Researcher: The target is the RNA polymerase subunit sigma-70 from Flavobacteriaceae, possibly just one domain of it, and the site is a mostly helical surface. The binder is a nanobody, numbered sequentially along its chain.

Target: MKNKDKEIDTKLILDYQSGKSSAFIVLVKRWHVGFCKLACFYVKDRDVAKDIAQESWTIIYNKLEDLKDPMKFKSWAISIVTRRAIDFLRAQEREQKRKIEYQALVSNNQDETEGDREEIKRILLQEIQKLSSDHQQVLQLFYVESYSLKEIGNTLGISVGTTKSRLFHAREQLKKVILKYRKNGRI

Starting nanobody: QVQLVESGGGVVQPGRSLRLSCAASGSIILIFSMGWYRQAPGKQRELVASIVALDDETNYADSVKGRFTISRDNSKNTMYLQMNSLKPEDTAVYYCYAKALSGGGGGGARAETYWGQGTQVTVSS

Computed backbone of the complex, before any changes:
Amino acid sequence: MKNKDKEIDTKLILDYQSGKSSAFIVLVKRWHVGFCKLACFYVKDRDVAKDIAQESWTIIYNKLEDLKDPMKFKSWAISIVTRRAIDFLRAQEREQKRKIEYQALVSNNQDETEGDREEIKRILLQEIQKLSSDHQQVLQLFYVESYSLKEIGNTLGISVGTTKSRLFHAREQLKKVILKYRKNGRI
Amino acid sequence: QVQLVESGGGVVQPGRSLRLSCAASGSIILIFSMGWYRQAPGKQRELVASIVALDDETNYADSVKGRFTISRDNSKNTMYLQMNSLKPEDTAVYYCYAKALSGGGGGGARAETYWGQGTQVTVSS
Repeated sequence: MKNKDKEIDTKLILDYQSGKSSAFIVLVKRWHVGFCKLACFYVKDRDVAKDIAQESWTIIYNKLEDLKDPMKFKSWAISIVTRRAIDFLRAQEREQKRKIEYQALVSNNQDETEGDREEIKRILLQEIQKLSSDHQQVLQLFYVESYSLKEIGNTLGISVGTTKSRLFHAREQLKKVILKYRKNGRI
Repeated sequence: QVQLVESGGGVVQPGRSLRLSCAASGSIILIFSMGWYRQAPGKQRELVASIVALDDETNYADSVKGRFTISRDNSKNTMYLQMNSLKPEDTAVYYCYAKALSGGGGGGARAETYWGQGTQVTVSS
């Protein structure tokens, strides 16, 4: 029944492009569960998969007027969902590498005394206090409380994407402090 | 813009019930999910309950399971939280939220989380 799906999707897209905005919601209801399952195949997490599907629908909505051949909707939309899922996996891999590097950077003190380790910890805690409340919260939950990105998002009422962005910016600021400390010795 | 209007808060005795409502309005293209957070004084905001608009899947904090029920009126973009067997520890400001795709005028549609202003629930003898 794939040809029937193409006909239905084509009619919905043409109706939408002609100004019948309600056609978009019908299109979403037809495909949303399938897109969640597709995303979940990649990310293995139902909640993340739902976030990916939501991001994909935003992209689809904003680009739907530019879809020249409505018959290609399925393959076009699947490529968007797949791309978002793969991008999430690649970002997650980079985040895990950065977490390991941060932990190694903070713990890489075989040439340092116990007093030097406490001094670095104290300097980092002081610099964390200078960060915005949003950045402090994500650093505390991620590194101190060992929350996952999903748990942080649920706790703070923000998306996984927002969580990643806040962690990235907070980490970059702290990375500058650590590099300055190592360059100048002790701060 | 999307506006969320909460109602139904108040002061009640322990063991009683309240029903909160949250009505969404404005330039809404699609609601992905709605739910409730609460914040007691000096504490972080915590998720109470959520509902996925497209399939009505619900999620509850452990502290409210079996006592609270979230639901939606599909025809009105309105969400409800039925709070039964209220306890003093349920005292908080309750915020509704919605994750929605909105806009689409000249500036393109955006998916954002919208928050209500909050409604106070006080459970005291």

Modeller: All structures and outcomes here are computed, and none is confirmed by experiment. Each step is compared with the parent, the best design so far.

Researcher: Binder Leu30 sits against target Val28, Phe32 against Gln54 and Trp57, Leu101 against Thr58 and Tyr61, and Ala109 against Tyr61, with a backbone hydrogen bond to Asn62. What does L30S+F32Y+L101Y+A109Q do?

Modeller: The calculation strongly disfavors it, and no reliable pose emerges. Adding polar groups at nonpolar contacts may be responsible, but no substitution can be singled out.

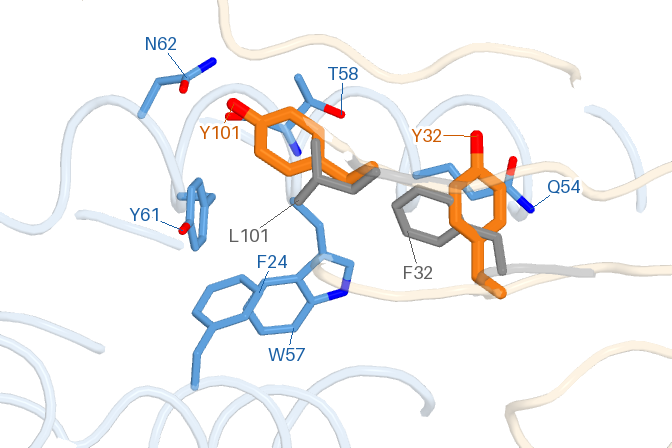
L101Y and F32Y overlaid on the parent's pose near target Phe24, Trp57 and Tyr61, with old side chains gray, new ones orange and target residues blue. In every panel, a dashed line is a polar contact in that particular model; the text goes by what most predictions agree on, which may be fewer bonds.

Researcher: What about V52L+L54G+K99S+L101G? Binder Val52 grazes target Lys50, Lys99 grazes Asp51 and Gln54, Leu54 rests on Val28 and His32, and Leu101 on Thr58 and Tyr61.

Modeller: Predicted affinity decreases sharply, and the placement becomes uncertain. Replacing both leucines with glycine probably removes useful hydrophobic packing.

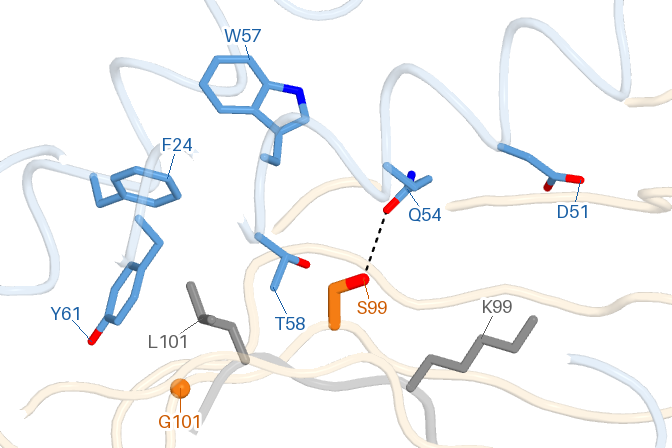
L101G and K99S near target Asp51, Gln54, Thr58 and Tyr61.

Researcher: And F32I+G108S+A111V? Binder Phe32 meets target Gln54 and Trp57, Gly108 brushes Asn62, and Ala111 touches Thr58.

Modeller: It underperforms badly in silico, with no dependable pose. Isoleucine may be a poor replacement for a flat ring, though the other substitutions could contribute.

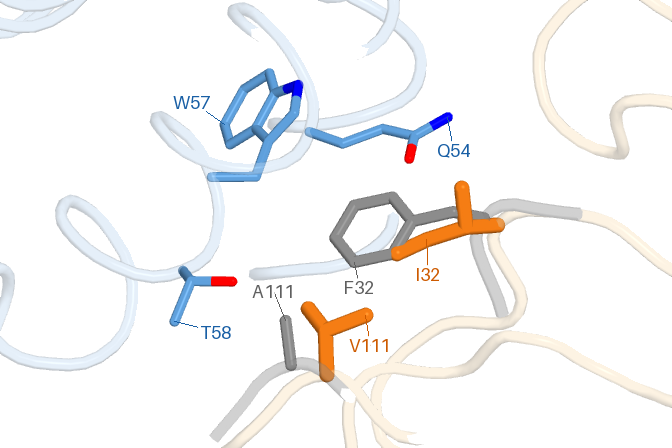
F32I and A111V near target Gln54, Trp57 and Thr58.

Researcher: Then take F32S alone, at that same contact with target Gln54 and Trp57.

Modeller: The modelled interaction gets much weaker, and the binder has no clear placement. This isolates Phe32, whose ring probably covers the tryptophan in a way small, polar serine cannot.

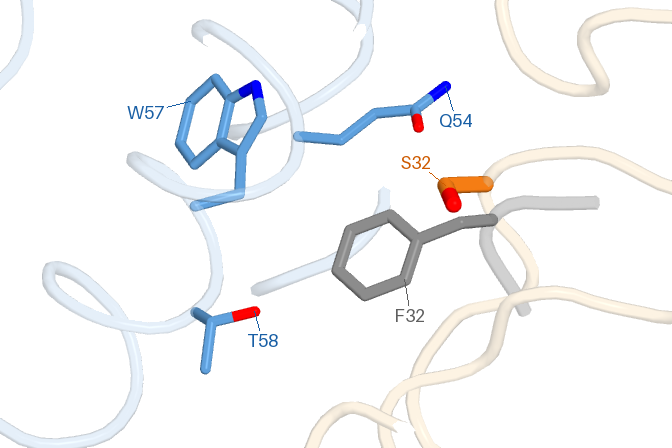
F32S near target Gln54, Trp57 and Thr58.

Researcher: How does I29V+A109G+A111L fare? Binder Ile29 lies on target Phe24 and Tyr61, Ala109 touches Tyr61 and bonds to Asn62, and Ala111 touches Thr58.

Modeller: It outperforms in silico and becomes the parent. Val29 keeps both aromatic partners, while Gly109 leaves Tyr61 but retains the backbone bond. Leu111 spans target Gln54, Glu55 and Thr58, and binder Lys99 now packs against and hydrogen-bonds to Gln54. Leucine's reach plausibly helps, though the credit belongs to the set.

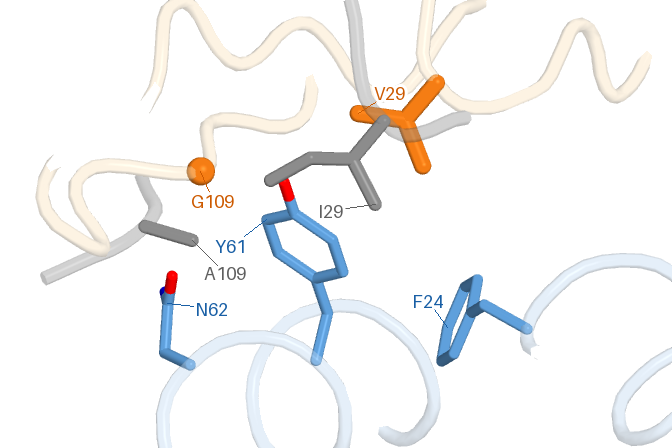
I29V and A109G near target Phe24, Tyr61 and Asn62.

Researcher: Consider L30P+L54D+L101M. Binder Leu30 touches target Val28, Leu54 touches Val28 and His32, and Leu101 now reaches Phe24 as well as Thr58 and Tyr61.

Modeller: Predicted affinity falls steeply, without a trustworthy pose. Aspartate brings charge to a hydrophobic contact and proline may distort CDR1, so either could be the cause.

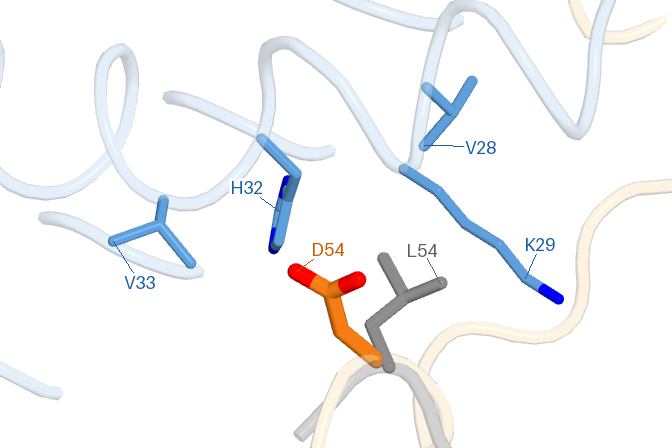
L54D overlaid on the parent's pose near target Val28, Lys29 and His32.

Researcher: What of G103R+G109A+L111I? Binder Gly103 skims target Tyr61, Gly109 bonds to Asn62, and Leu111 covers Gln54, Glu55 and Thr58.

Modeller: The calculation disfavors it. Arg103 still only skims Tyr61, and Ala109 packs there while keeping its bond. Ile111 retains just Gln54, and binder Leu101 loses Phe24. Isoleucine's branching near the backbone may fit this helix less well.

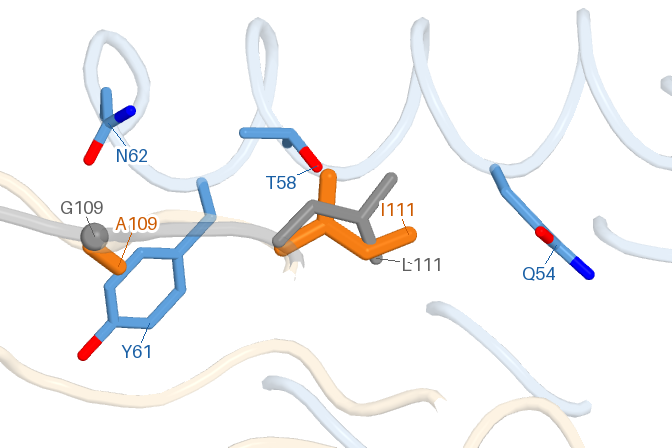
G109A and L111I near target Gln54, Thr58, Tyr61 and Asn62, with the parent overlaid on the new pose.

Researcher: And D55E+K99R+G103R+G108R? Binder Asp55 has no steady partner, Lys99 forms a salt bridge with target Asp51 and bonds to Gln54, Gly103 skims Tyr61, and Gly108 brushes Asn62.

Modeller: The modelled interaction gets stronger, making this the parent. Binder Glu55 reaches target Lys50, Arg103 packs against and hydrogen-bonds to Tyr61, and Arg108 rests on Asn62. Arg99 keeps the Gln54 bond without the salt bridge, and Phe32 gains target His32. Longer side chains seem to extend the interface, though their contributions are inseparable.

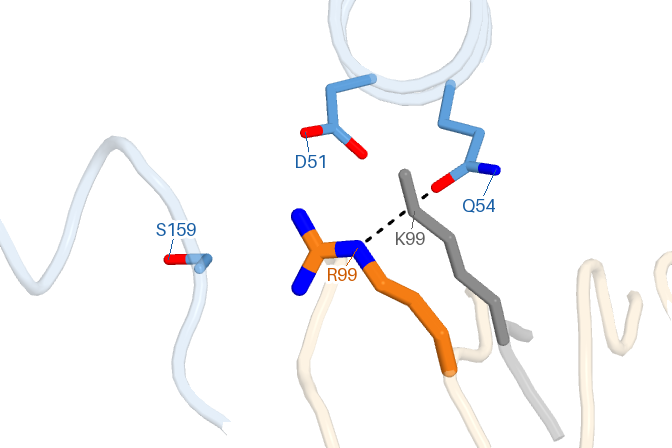
K99R near target Asp51, Gln54 and Ser159.

Researcher: Binder Gly109 holds target Asn62 through its backbone. What happens with G109R?

Modeller: It is heavily disfavored by the calculation. The bond disappears, and arginine only grazes Thr58 and Asn62. Binder Phe32 loses target His32, Leu101 loses Phe24, and Leu111 loses Thr58, suggesting that the bulk displaces CDR3 and shifts the binder.

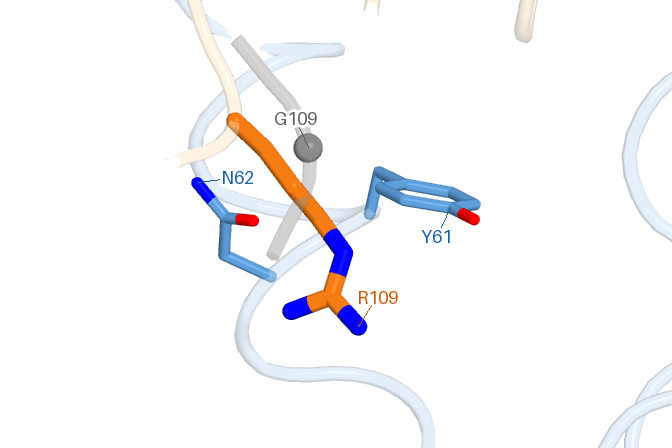
G109R near target Tyr61 and Asn62.

Researcher: How about F32Y+L101W+G109N? Binder Phe32 contacts target His32, Gln54 and Trp57, Leu101 contacts Phe24, Thr58 and Tyr61, and Gly109 bonds to Asn62.

Modeller: Predicted affinity drops greatly, and no convincing pose remains. Every substitution adds bulk, so crowding is plausible.

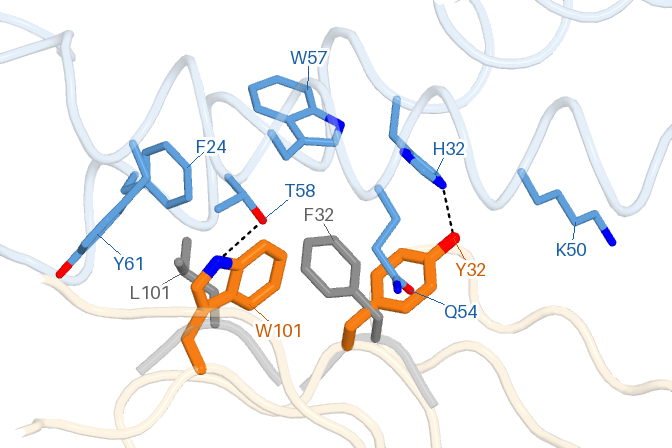
L101W and F32Y near target Phe24, His32, Trp57 and Tyr61.

Researcher: Binder Val52 only grazes target Lys50. What does V52A do?

Modeller: It is favored by the calculation and is carried forward. Ala52 has no steady target contact, but binder Leu54 gains target Lys29 and binder Glu55 gains His32. The smaller side chain perhaps lets CDR2 settle closer.

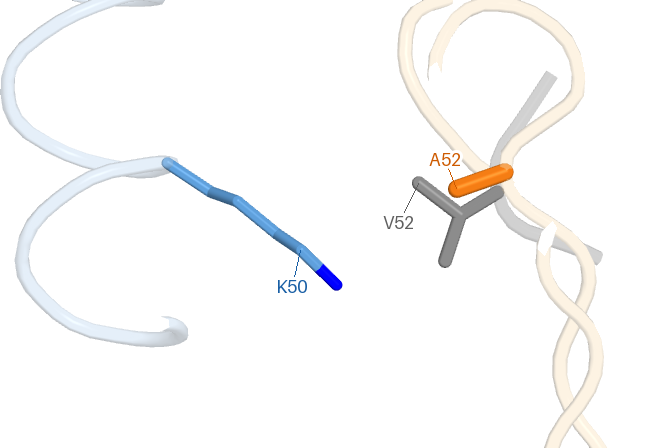
V52A near target Lys50.

Researcher: And V29I, where the binder's valine lies on target Phe24 and Tyr61?

Modeller: Predicted affinity is essentially unchanged, so the parent stays. Isoleucine keeps both partners, and binder Arg108 picks up Asn62 again. These rings apparently accept either branched hydrophobe.

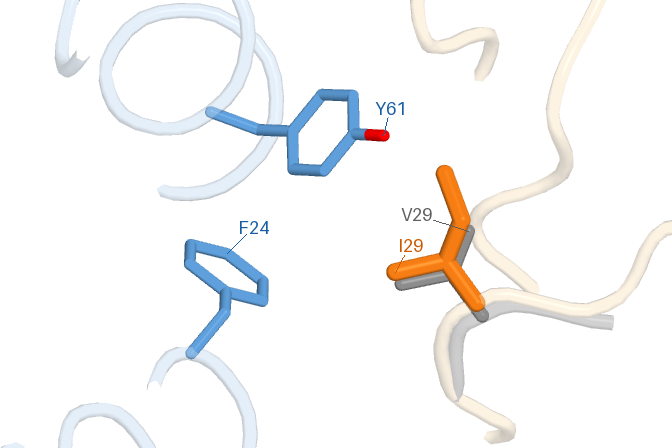
V29I near target Phe24 and Tyr61.

Researcher: What does G109D do, at the backbone bond to target Asn62?

Modeller: It underperforms in silico. Aspartate touches Tyr61 but loses the bond, possibly because carrying a side chain alters the loop's shape.

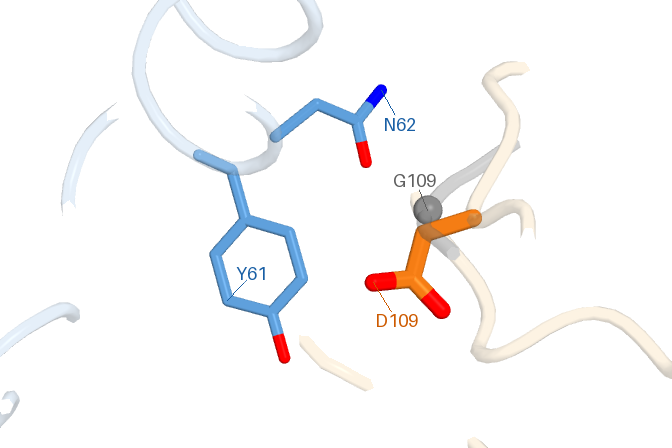
G109D near target Tyr61 and Asn62.

Researcher: Binder Arg110 just brushes target Thr58. How does R110K compare?

Modeller: The modelled interaction is about level, and Arg110 stays. Lysine makes the same glancing contact, while binder Arg108 rests on Asn62. Swapping cations probably matters little at so marginal a position.

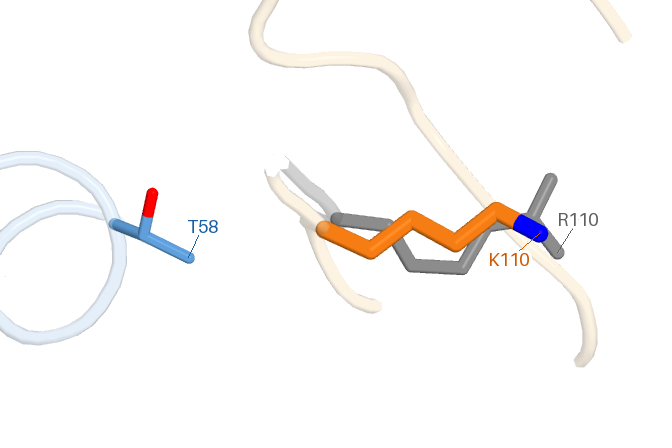
R110K near target Thr58.

Researcher: And G109K, again replacing the glycine bonded to target Asn62?

Modeller: The modelled interaction gets far weaker. Yet lysine keeps the bond and packs against Tyr61 and Asn62, and binder Leu30 gains target Ile25. The contacts don't explain this. Alongside arginine and aspartate, it suggests the loop prefers glycine's flexibility or dislikes charge here.

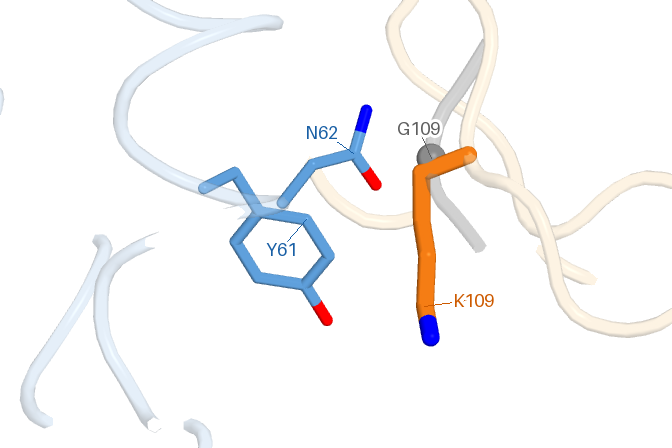
G109K near target Tyr61 and Asn62.

Researcher: Take V29I+F32L+L54I+G109R. Binder Val29 touches target Phe24 and Tyr61, Phe32 touches His32, Gln54 and Trp57, Leu54 touches Val28, Lys29 and His32, and Gly109 bonds to Asn62.

Modeller: It underperforms severely in silico, with no settled pose. G109R is already costly alone, so this says little about the other substitutions.

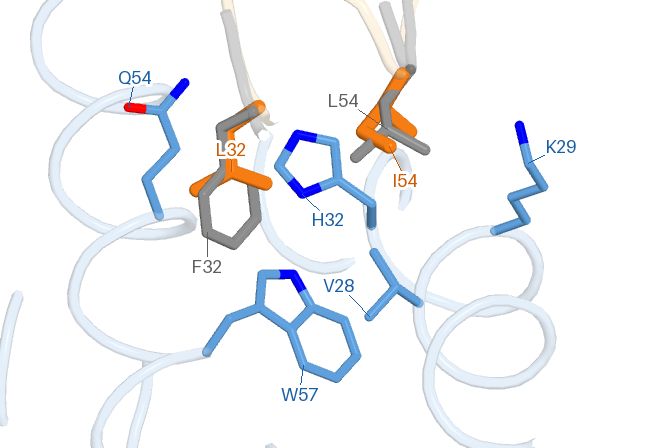
L54I and F32L near target Val28, His32, Gln54 and Trp57.

Researcher: What about L30P+F32Y+L54R+E55G? Binder Leu30 and Leu54 share target Val28, Phe32 lies by Trp57, and Glu55 hydrogen-bonds to His32 and rests on Lys50.

Modeller: Predicted affinity decreases markedly, and the pose is unreliable. Arginine near target Lys29 may be repelled, and glycine cannot make glutamate's side-chain contacts, but the causes are entangled.

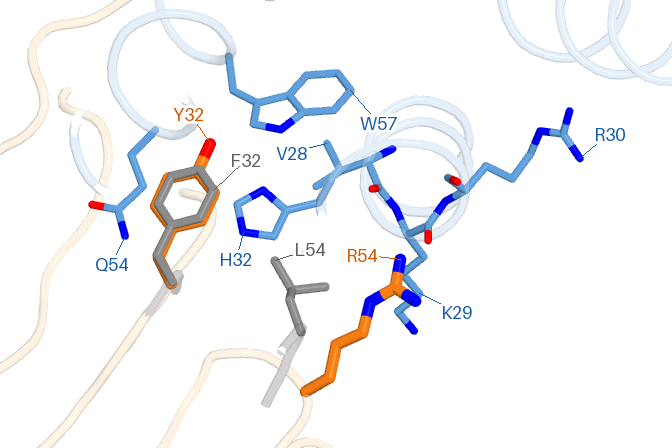
L54R and F32Y overlaid on the parent's pose near target Val28, Lys29, His32 and Trp57.

Researcher: Which design is best overall?

Modeller: The one carrying I29V+V52A+D55E+K99R+G103R+G108R+A109G+A111L. It far outperforms the start in silico, with a confidently predicted interface.

Final nanobody: QVQLVESGGGVVQPGRSLRLSCAASGSIVLIFSMGWYRQAPGKQRELVASIAALEDETNYADSVKGRFTISRDNSKNTMYLQMNSLKPEDTAVYYCYARALSRGGGGRGRLETYWGQGTQVTVSS

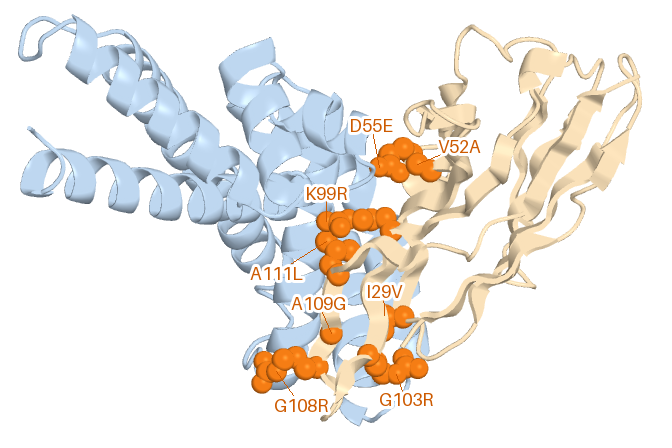
The final complex, with the target pale blue, the binder pale orange and side chains that differ from the start as orange spheres.

Researcher: So what does this target want from a binder?

Modeller: The predictions favor hydrophobic coverage of its helices. That means binder Phe32 against target His32, Gln54 and Trp57, valine or isoleucine at 29 and Leu101 against Phe24 and Tyr61, Leu30 and Leu54 against Val28, and Leu111 along Gln54, Glu55 and Thr58. The leucines are only ever changed in combinations, so their individual importance is less certain.

Among polar contacts, the favored design pairs binder Glu55 with target His32 and Lys50, binder Glu57 with Arg46 and Lys50 through salt bridges, and Arg99 with Gln54. The predictions also favor small residues at two binder positions: alanine at 52, and glycine at 109, whose backbone bonds to target Asn62. They argue against charged side chains at 109, serine at 32, and replacing several hydrophobic contacts at once.